Reviewing a minibinder against Cas2

The surface this binder covers on the CRISPR-associated endoribonuclease Cas2 from Deinococci consists mostly of beta strands, where small nonpolar side chains lie among polar and charged ones, bordered by loops and helical residues. All structures and binding effects described here come from computation, and none has been measured.

Target sequence: MSDGRLFAVAYDIVRDSRRVKVANALKAYGERTQYSVFECYLSEKELSELTTRMRHLIRAEEDSVRFYQIRPPVGIVGTGRAHEDKDLFVI

Starting binder, 64 residues: MTISQDDFMLVYLTYAYSPDKEFRRLFKELNKKLGPAKKGKYEIKDEEAYRIFLKLYKIAEALN

Computed backbone of the complex, before any changes:
């Protein structure tokens, strides 16, 4: 059973030089899927490390990094709905 | 033309959760036309790409 969870990490970084640094940091944890999105498989420790790195790289006044947990579908027959509100984390 | 990053991510997550082949093909075409998001928005100059987004967004919205 895996310790990690899959996240889409979407970033909104105003300055090009900071955006490059953000993207380079994310490459250590996953792969780019769009110009402003990476998919990263993160343990709890790795999530903590990554959020700390992002806080140091961005300017909170104008930048943001959003973590969307991607969950595999659970049963389709109407039991066990995902809690989408719990799947978004923003810094 | 602009697309909010929130609306784009609804389409993105629909792509990630439920990979219909035609949806996926159109998403890849849209993705080729998007630069980085800035101030919560993607700017789109390509009218065809914007039409693709609107089509995918309607599908994503209808699925929840």
């Amino acid at each position: 059973m895996s310790d990690g969870r899959l996240f889409a990490v979407a970033y909104d970084i105003v300055r090009d030089s900071r955006r490059v640094k953000v993207a380079n940091a994310l490459k250590a944890y996953g792969e780019r899927t769009q110009y402003s999105v990476f998919e990263c498989y993160l343990s709890e420790k790795e999530l903590s490390e990554l959020t700390t790195r992002m806080r140091h790289l961005i300017r909170a006044e104008e930048d943001s990094v959003r973590f969307y947990q991607i969950r595999p579908p659970v049963g389709i027959v109407g039991t066990g709905r995902a809690h989408e509100d719990k799947d978004l984390f923003v810094i | 033309m602009t697309i909010s990053q929130d609306d784009f991510m609804l389409v993105y997550l629909t792509y990630a959760y439920s990979p219909d082949k035609e949806f996926r093909r159109l998403f890849k075409e849209l993705n080729k036309k998007l630069g980085p998001a800035k101030k919560g928005k993607y700017e789109i100059k390509d009218e065809e790409a914007y039409r693709i987004f609107l089509k995918l967004y309607k599908i994503a919205e209808a699925l929840n």

Each variant is compared with its parent, the best design so far. Edits always refer to the binder.

Tyr12Arg replaces a first-helix tyrosine that lies against target Ala8, Thr33, Val37 and Glu39, hydrogen bonding to Thr33 and Glu39. Computed binding goes down sharply, and no reliable bound structure emerges. Arginine could in principle pair with the glutamate, but it probably cannot cover the nonpolar patch as a ring does.

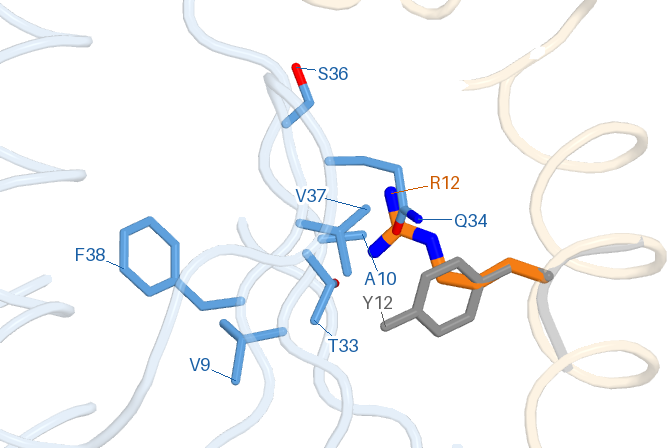
Tyr12Arg overlaid on the parent's pose, with the old side chain gray, the new one orange, and target residues including Thr33, Gln34 and Val37 blue. Only one of the repeated predictions is pictured each time, with dashes for its possible hydrogen bonds; some don't hold up in repeat predictions, and the text doesn't count them.

Tyr12His changes the same ring, alongside Tyr17Glu at a loop residue that touches target Ile70 and Arg71 and bonds to the Gln69 backbone. The pair is expected to hurt badly. The binder's placement becomes uncertain, perhaps because both edits give up nonpolar surface.

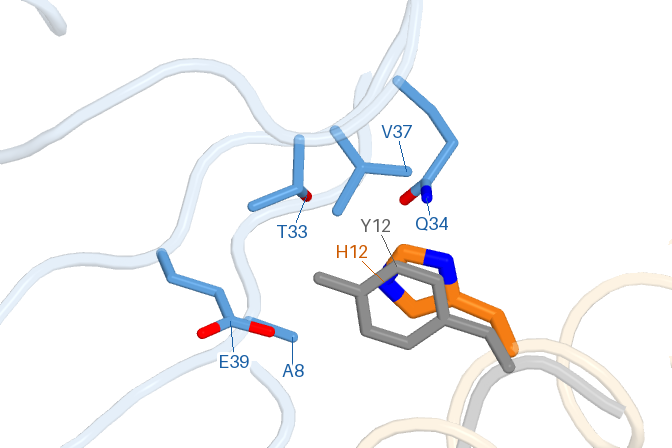
Tyr12His overlaid near target Ala8, Thr33, Val37 and Glu39.

Leu34Ile alters a loop residue that only grazes target Tyr35. The modelled interaction gets much weaker. Ile34 makes a backbone hydrogen bond to target Gln34 and binder Tyr17 reaches target Pro73, while binder Gln5 loses its bond to the target Tyr11 backbone. These contacts do not readily explain so large a loss.

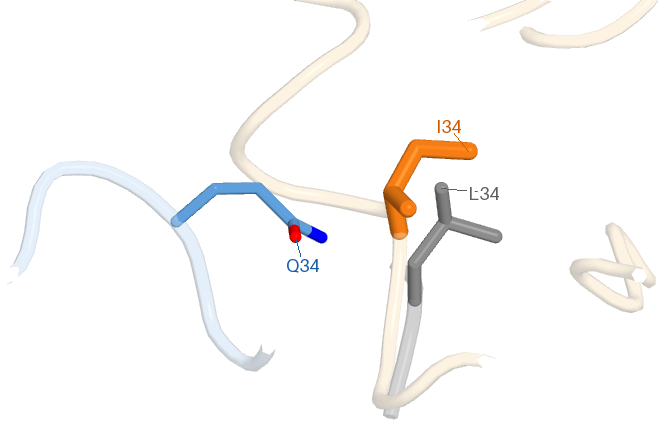
Leu34Ile beside target Gln34.

Met9Trp enlarges a first-helix residue resting on target Ala10 and Tyr68. Computed binding falls steeply, leaving no dependable model of the complex. The rigid indole may be too bulky for a space that suits flexible methionine.

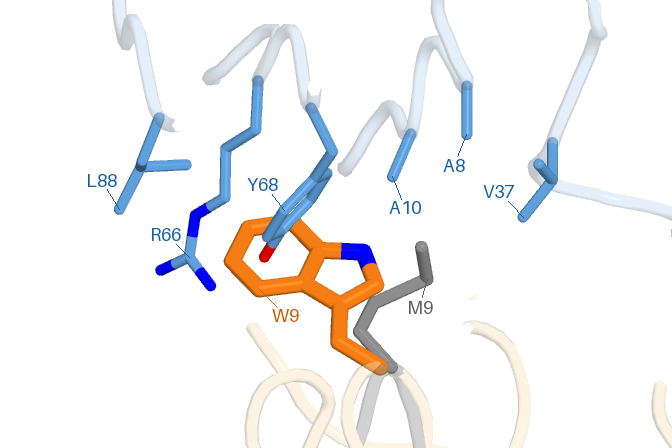
Met9Trp overlaid near target Ala10, Val37 and Tyr68.

Leu13His and Leu34Trp replace a first-helix leucine lying against target Tyr68 and the loop leucine near target Tyr35. Together they make the modelled interaction far weaker, with no clear binding position. Added polarity in the helix or added bulk in the loop could be responsible.

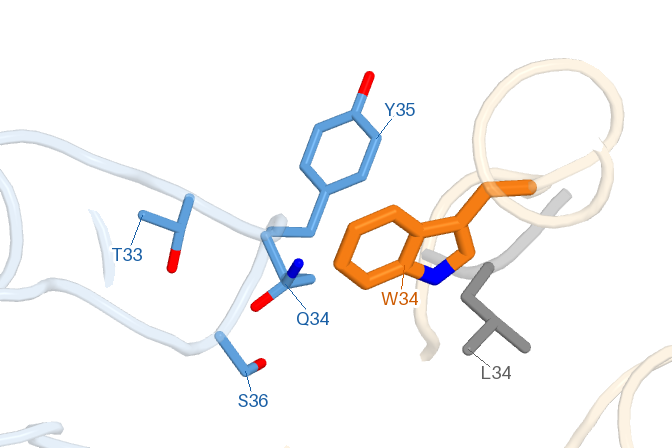
Leu34Trp overlaid near target Gln34, Tyr35 and Ser36.

Tyr12Phe removes the hydroxyl that bonds to target Thr33 and Glu39, while Pro36Ile changes a loop residue that brushes target Arg19, Tyr35 and Ser36. This variant is expected to hurt greatly, and its contacts cannot be assigned. The missing hydroxyl is a plausible cause, though losing proline may also reshape the loop.

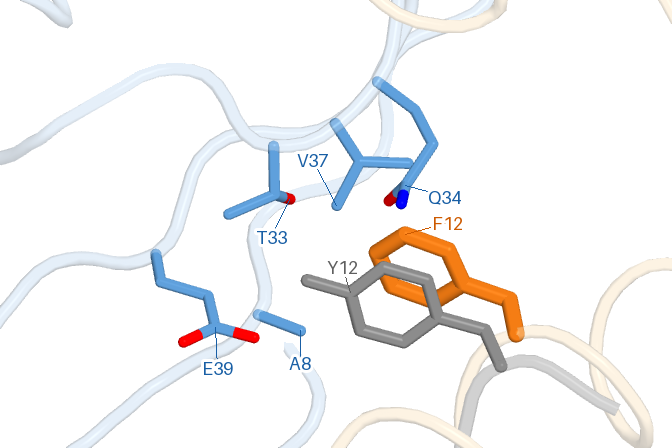
Tyr12Phe overlaid near target Thr33, Val37 and Glu39.

Gly35Ala adds a methyl group to a loop position in faint contact with target Tyr35. Computed binding goes down. The alanine still only skims that residue, but other contacts shift. Binder Tyr42 engages target Tyr35, binder Asn31 trades its contacts with target Thr33 and Gln34 for a hydrogen bond to Gln34, and binder Tyr12 stops packing against target Glu39. Glycine may allow a backbone shape that seats the binder better.

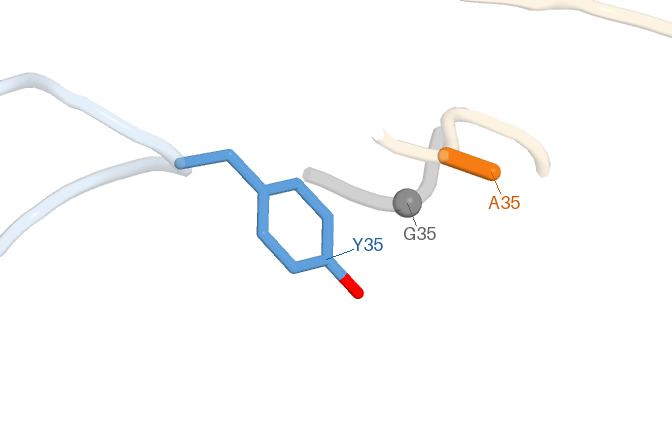
Gly35Ala beside target Tyr35, with the parent overlaid on the variant's pose.

Asp6Ser removes a first-helix salt bridge to target Arg66, and Ala16Lys lengthens a loop residue touching target Ile70. The modelled interaction gets stronger, and this variant becomes the parent. Ser6 makes little contact, whereas Lys16 keeps the Ile70 contact and forms a salt bridge with target Glu39. Binder Met9 also reaches target Val37. The new charge pair is a likely contributor, although neither edit is tested alone.

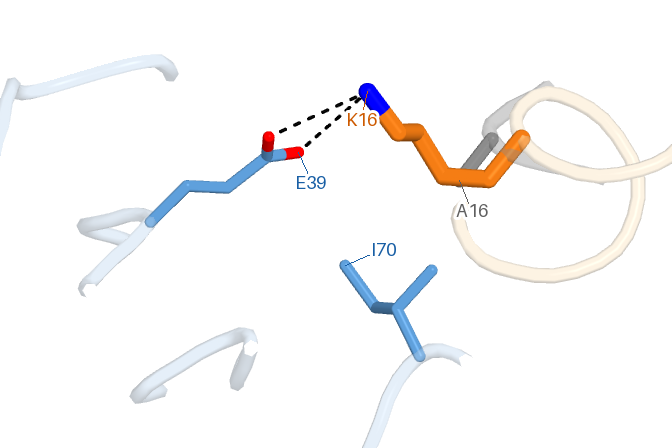
Ala16Lys with target Glu39 and Ile70.

Met9Ile, Pro19Glu, Phe23Gln and Pro36Lys come together. In the parent, Met9 touches target Ala10, Val37 and Tyr68, and Pro36 rests on target Tyr35. Pro19 in a loop and Phe23 in the second helix have no consistent target contact. Computed binding goes up, so all four edits carry forward. Ile9 loses the Val37 contact, Glu19 meets target Pro73, and Lys36 lies against target Arg19 despite their like charges. Binder Lys16 shifts from target Ile70 to Thr33, while binder Tyr17 leaves target Arg71 and bonds to Glu39. Fuller engagement of that glutamate may explain the gain, but no single edit can be credited.

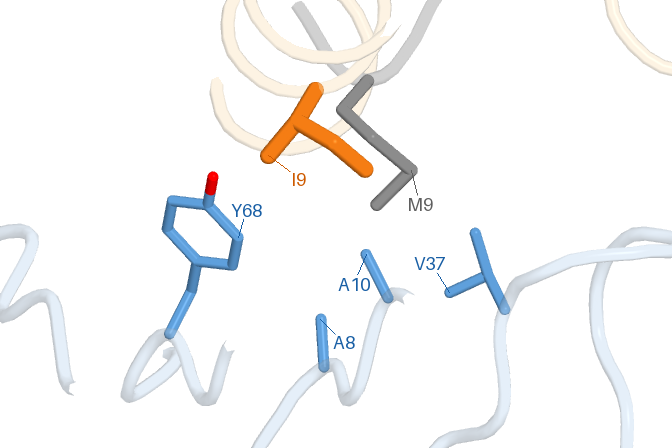
Met9Ile with target Ala8, Ala10, Val37 and Tyr68.

Ile9Met restores methionine where isoleucine touches target Ala10 and Tyr68. The reversal is expected to help and gives the new parent. Met9 regains target Val37, probably because its unbranched chain reaches farther. This suggests that the preceding gain came from among the other three edits.

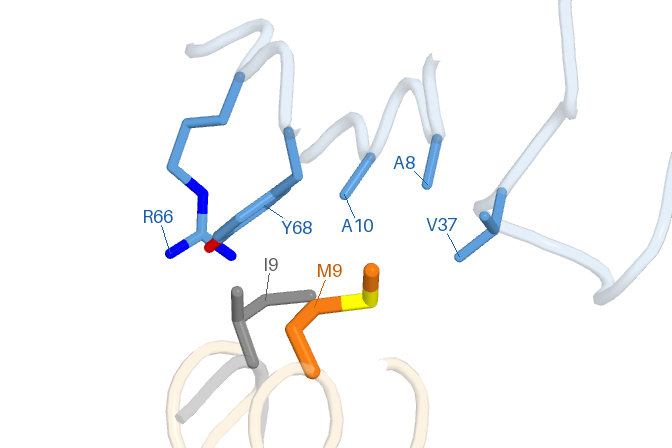
Ile9Met with target Ala10, Val37 and Tyr68.

Met9Phe changes that methionine again, together with Lys36Tyr, Ala37Met and Lys39Arg in the loop. Lys36 lies against target Arg19, the Ala37 backbone bonds to target Arg19 and Ser36, and the Lys39 backbone bonds to target Asp12. Computed binding drops heavily, and the binder cannot be placed reliably. As with tryptophan, a ring at position 9 may fit poorly, though the loop edits could also contribute.

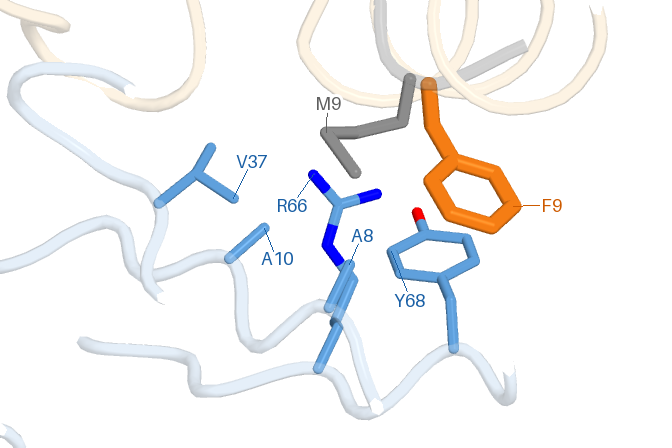
Met9Phe overlaid near target Ala10, Val37 and Tyr68.

Phe8Leu replaces a first-helix ring that rests against target Gln34. On its own, it leaves the modelled interaction much weaker and the bound arrangement unresolved. A flat aromatic face probably covers the glutamine in a way that leucine cannot.

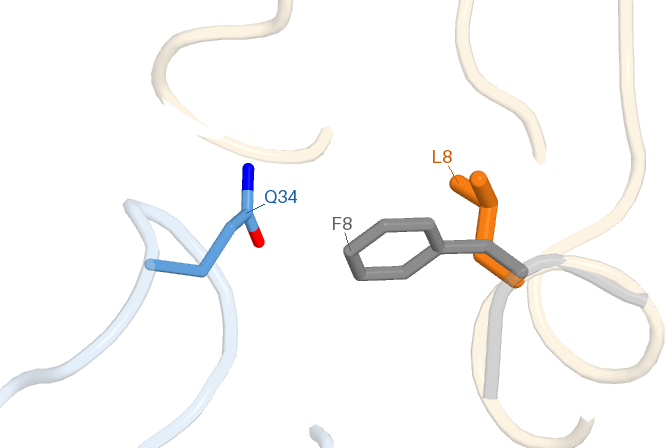
Phe8Leu overlaid beside target Gln34.

Tyr12Ser shortens the side chain spanning target Ala8, Thr33, Val37 and Glu39, and Lys38Arg changes a loop lysine now forming a salt bridge with target Asp16. The combination is expected to hurt severely, with no trustworthy structure to inspect. Since arginine preserves the charge, the lost ring is the likelier cause.

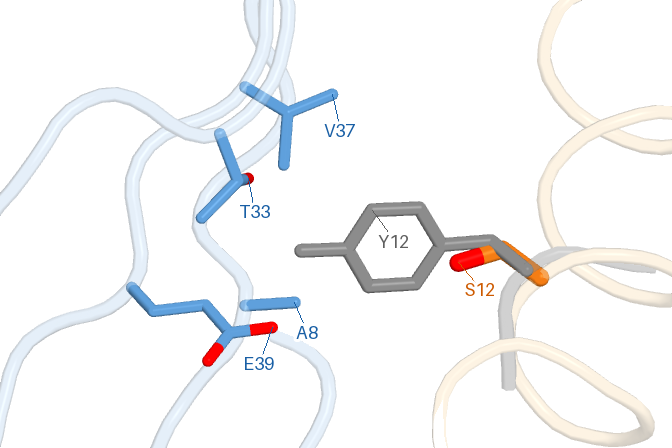
Tyr12Ser overlaid near target Ala8, Thr33, Val37 and Glu39.

Leu13Met and Leu34Thr change the leucine on target Tyr68 and the leucine whose backbone now bonds to target Gln34. Computed binding goes far down, and the binding position is uncertain. Threonine branches close to the backbone, as isoleucine does, and may disturb the loop, but its effect cannot be separated from that of Met13.

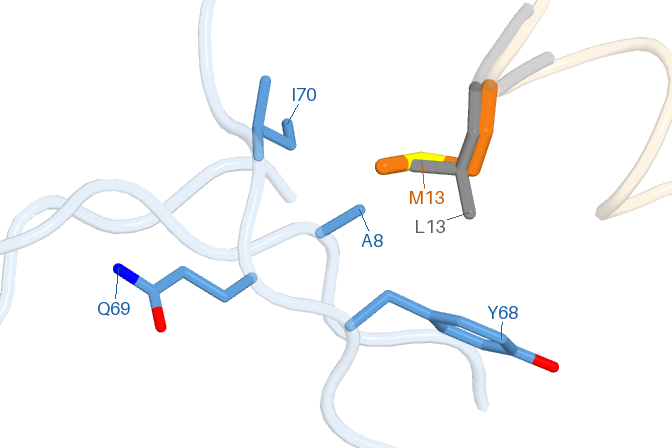
Leu13Met overlaid near target Tyr68 and Ile70.

Gln5Leu replaces the first-helix glutamine that bonds to the target Tyr11 backbone. Computed binding is essentially unchanged, and the parent stays. Leu5 settles against target Ala10, so nonpolar contact may offset the lost hydrogen bond.

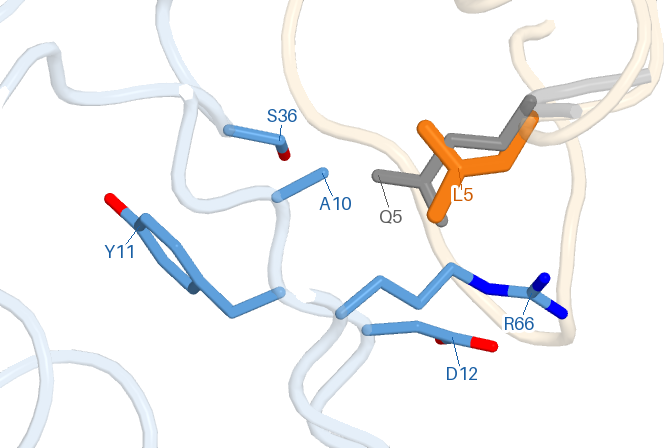
Gln5Leu with target Ala10 and Tyr11.

Lys16Arg, Leu34Asn, Ala37Phe and Gly40Val all alter loops. Lys16 touches target Thr33 and pairs with Glu39. The others bond through their backbones: Leu34 to target Gln34, Ala37 to target Arg19 and Ser36, and Gly40 to target Asp12. The modelled interaction becomes far weaker, without a convincing complex. Larger side chains at positions 37 and 40 might disrupt the backbone bonds, although any of the four edits could matter.

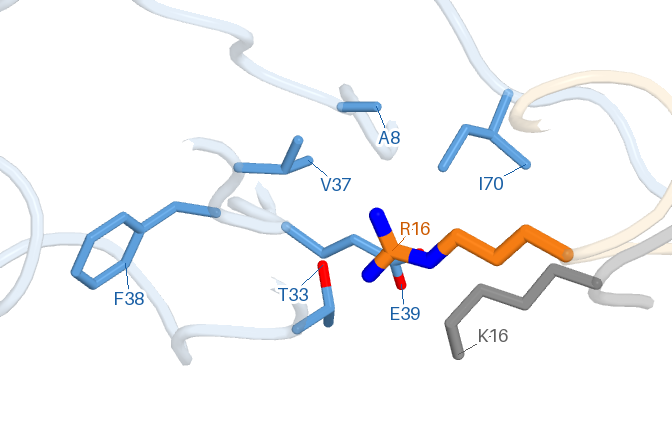
Lys16Arg overlaid near target Thr33, Glu39 and Ile70.

Gln5Leu returns with Ser6Glu, Thr14Ala and Lys39Gly. Gln5 bonds to the target Tyr11 backbone, Ser6 grazes target Arg66 and Tyr68, Thr14 has no regular target partner, and the Lys39 backbone bonds to target Asp12. These edits are expected to hurt greatly, and no reliable contacts emerge. Because Gln5Leu alone is neutral, suspicion falls on the others or on the combination. Glycine, for example, might make the loop too flexible.

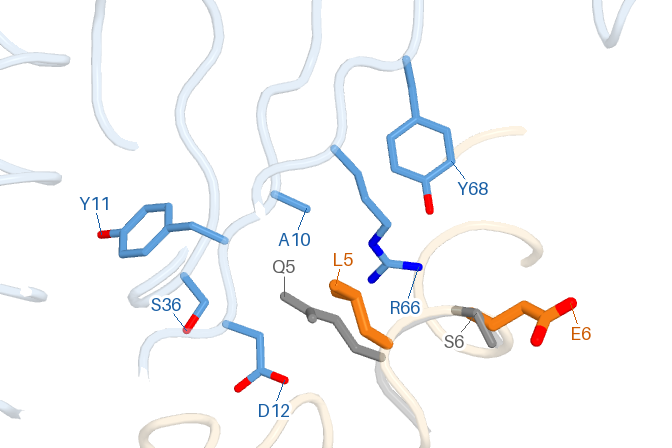
Gln5Leu and Ser6Glu overlaid near target Ala10, Tyr11, Arg66 and Tyr68.

The best design overall is the parent produced by Ile9Met. It carries Asp6Ser, Ala16Lys, Pro19Glu, Phe23Gln and Pro36Lys. Its computed binding is far stronger than that of the starting binder, and its interface is predicted with confidence.

Final binder: MTISQSDFMLVYLTYKYSEDKEQRRLFKELNKKLGKAKKGKYEIKDEEAYRIFLKLYKIAEALN

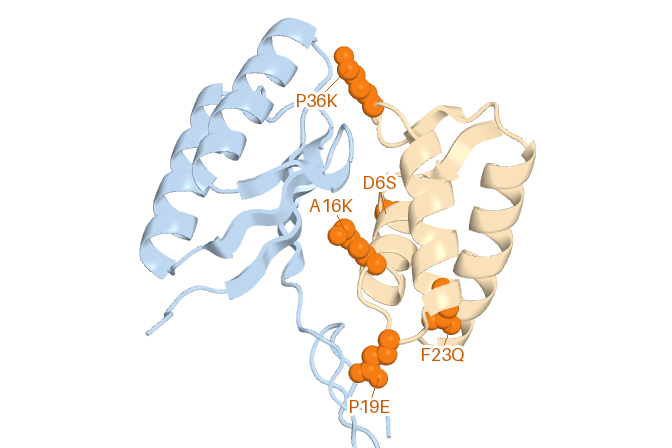
The final complex, with the target pale blue, the binder pale orange and side chains that differ from the start as orange spheres.

The predictions favor a binder helix that covers the target's strands with closely fitted side chains. Phe8 supplies a ring against target Gln34, flexible Met9 reaches target Ala10, Val37 and Tyr68, and Leu13 adds nonpolar contact with that same tyrosine. Binder Tyr12 combines ring packing with hydrogen bonds to target Thr33 and Glu39. That glutamate appears to welcome further partners, here a positive charge from binder Lys16 and a hydrogen bond from binder Tyr17. Binder position 5 accepts glutamine or leucine, and the salt bridge from position 6 is dispensable, at least alongside Lys16.

The predictions also favor preserving the binder loop from Leu34 to Gly40, whose backbone bonds to target Asp12, Arg19, Gln34 and Ser36 while its Lys38 pairs with target Asp16. Single edits to the binder argue against leucine at 8, tryptophan or isoleucine at 9, arginine at 12, isoleucine at 34 and alanine at 35. Every variant that replaces Tyr12, Leu13, Leu34, Ala37 or Lys39 has much lower computed binding, although most of that evidence comes from combined edits.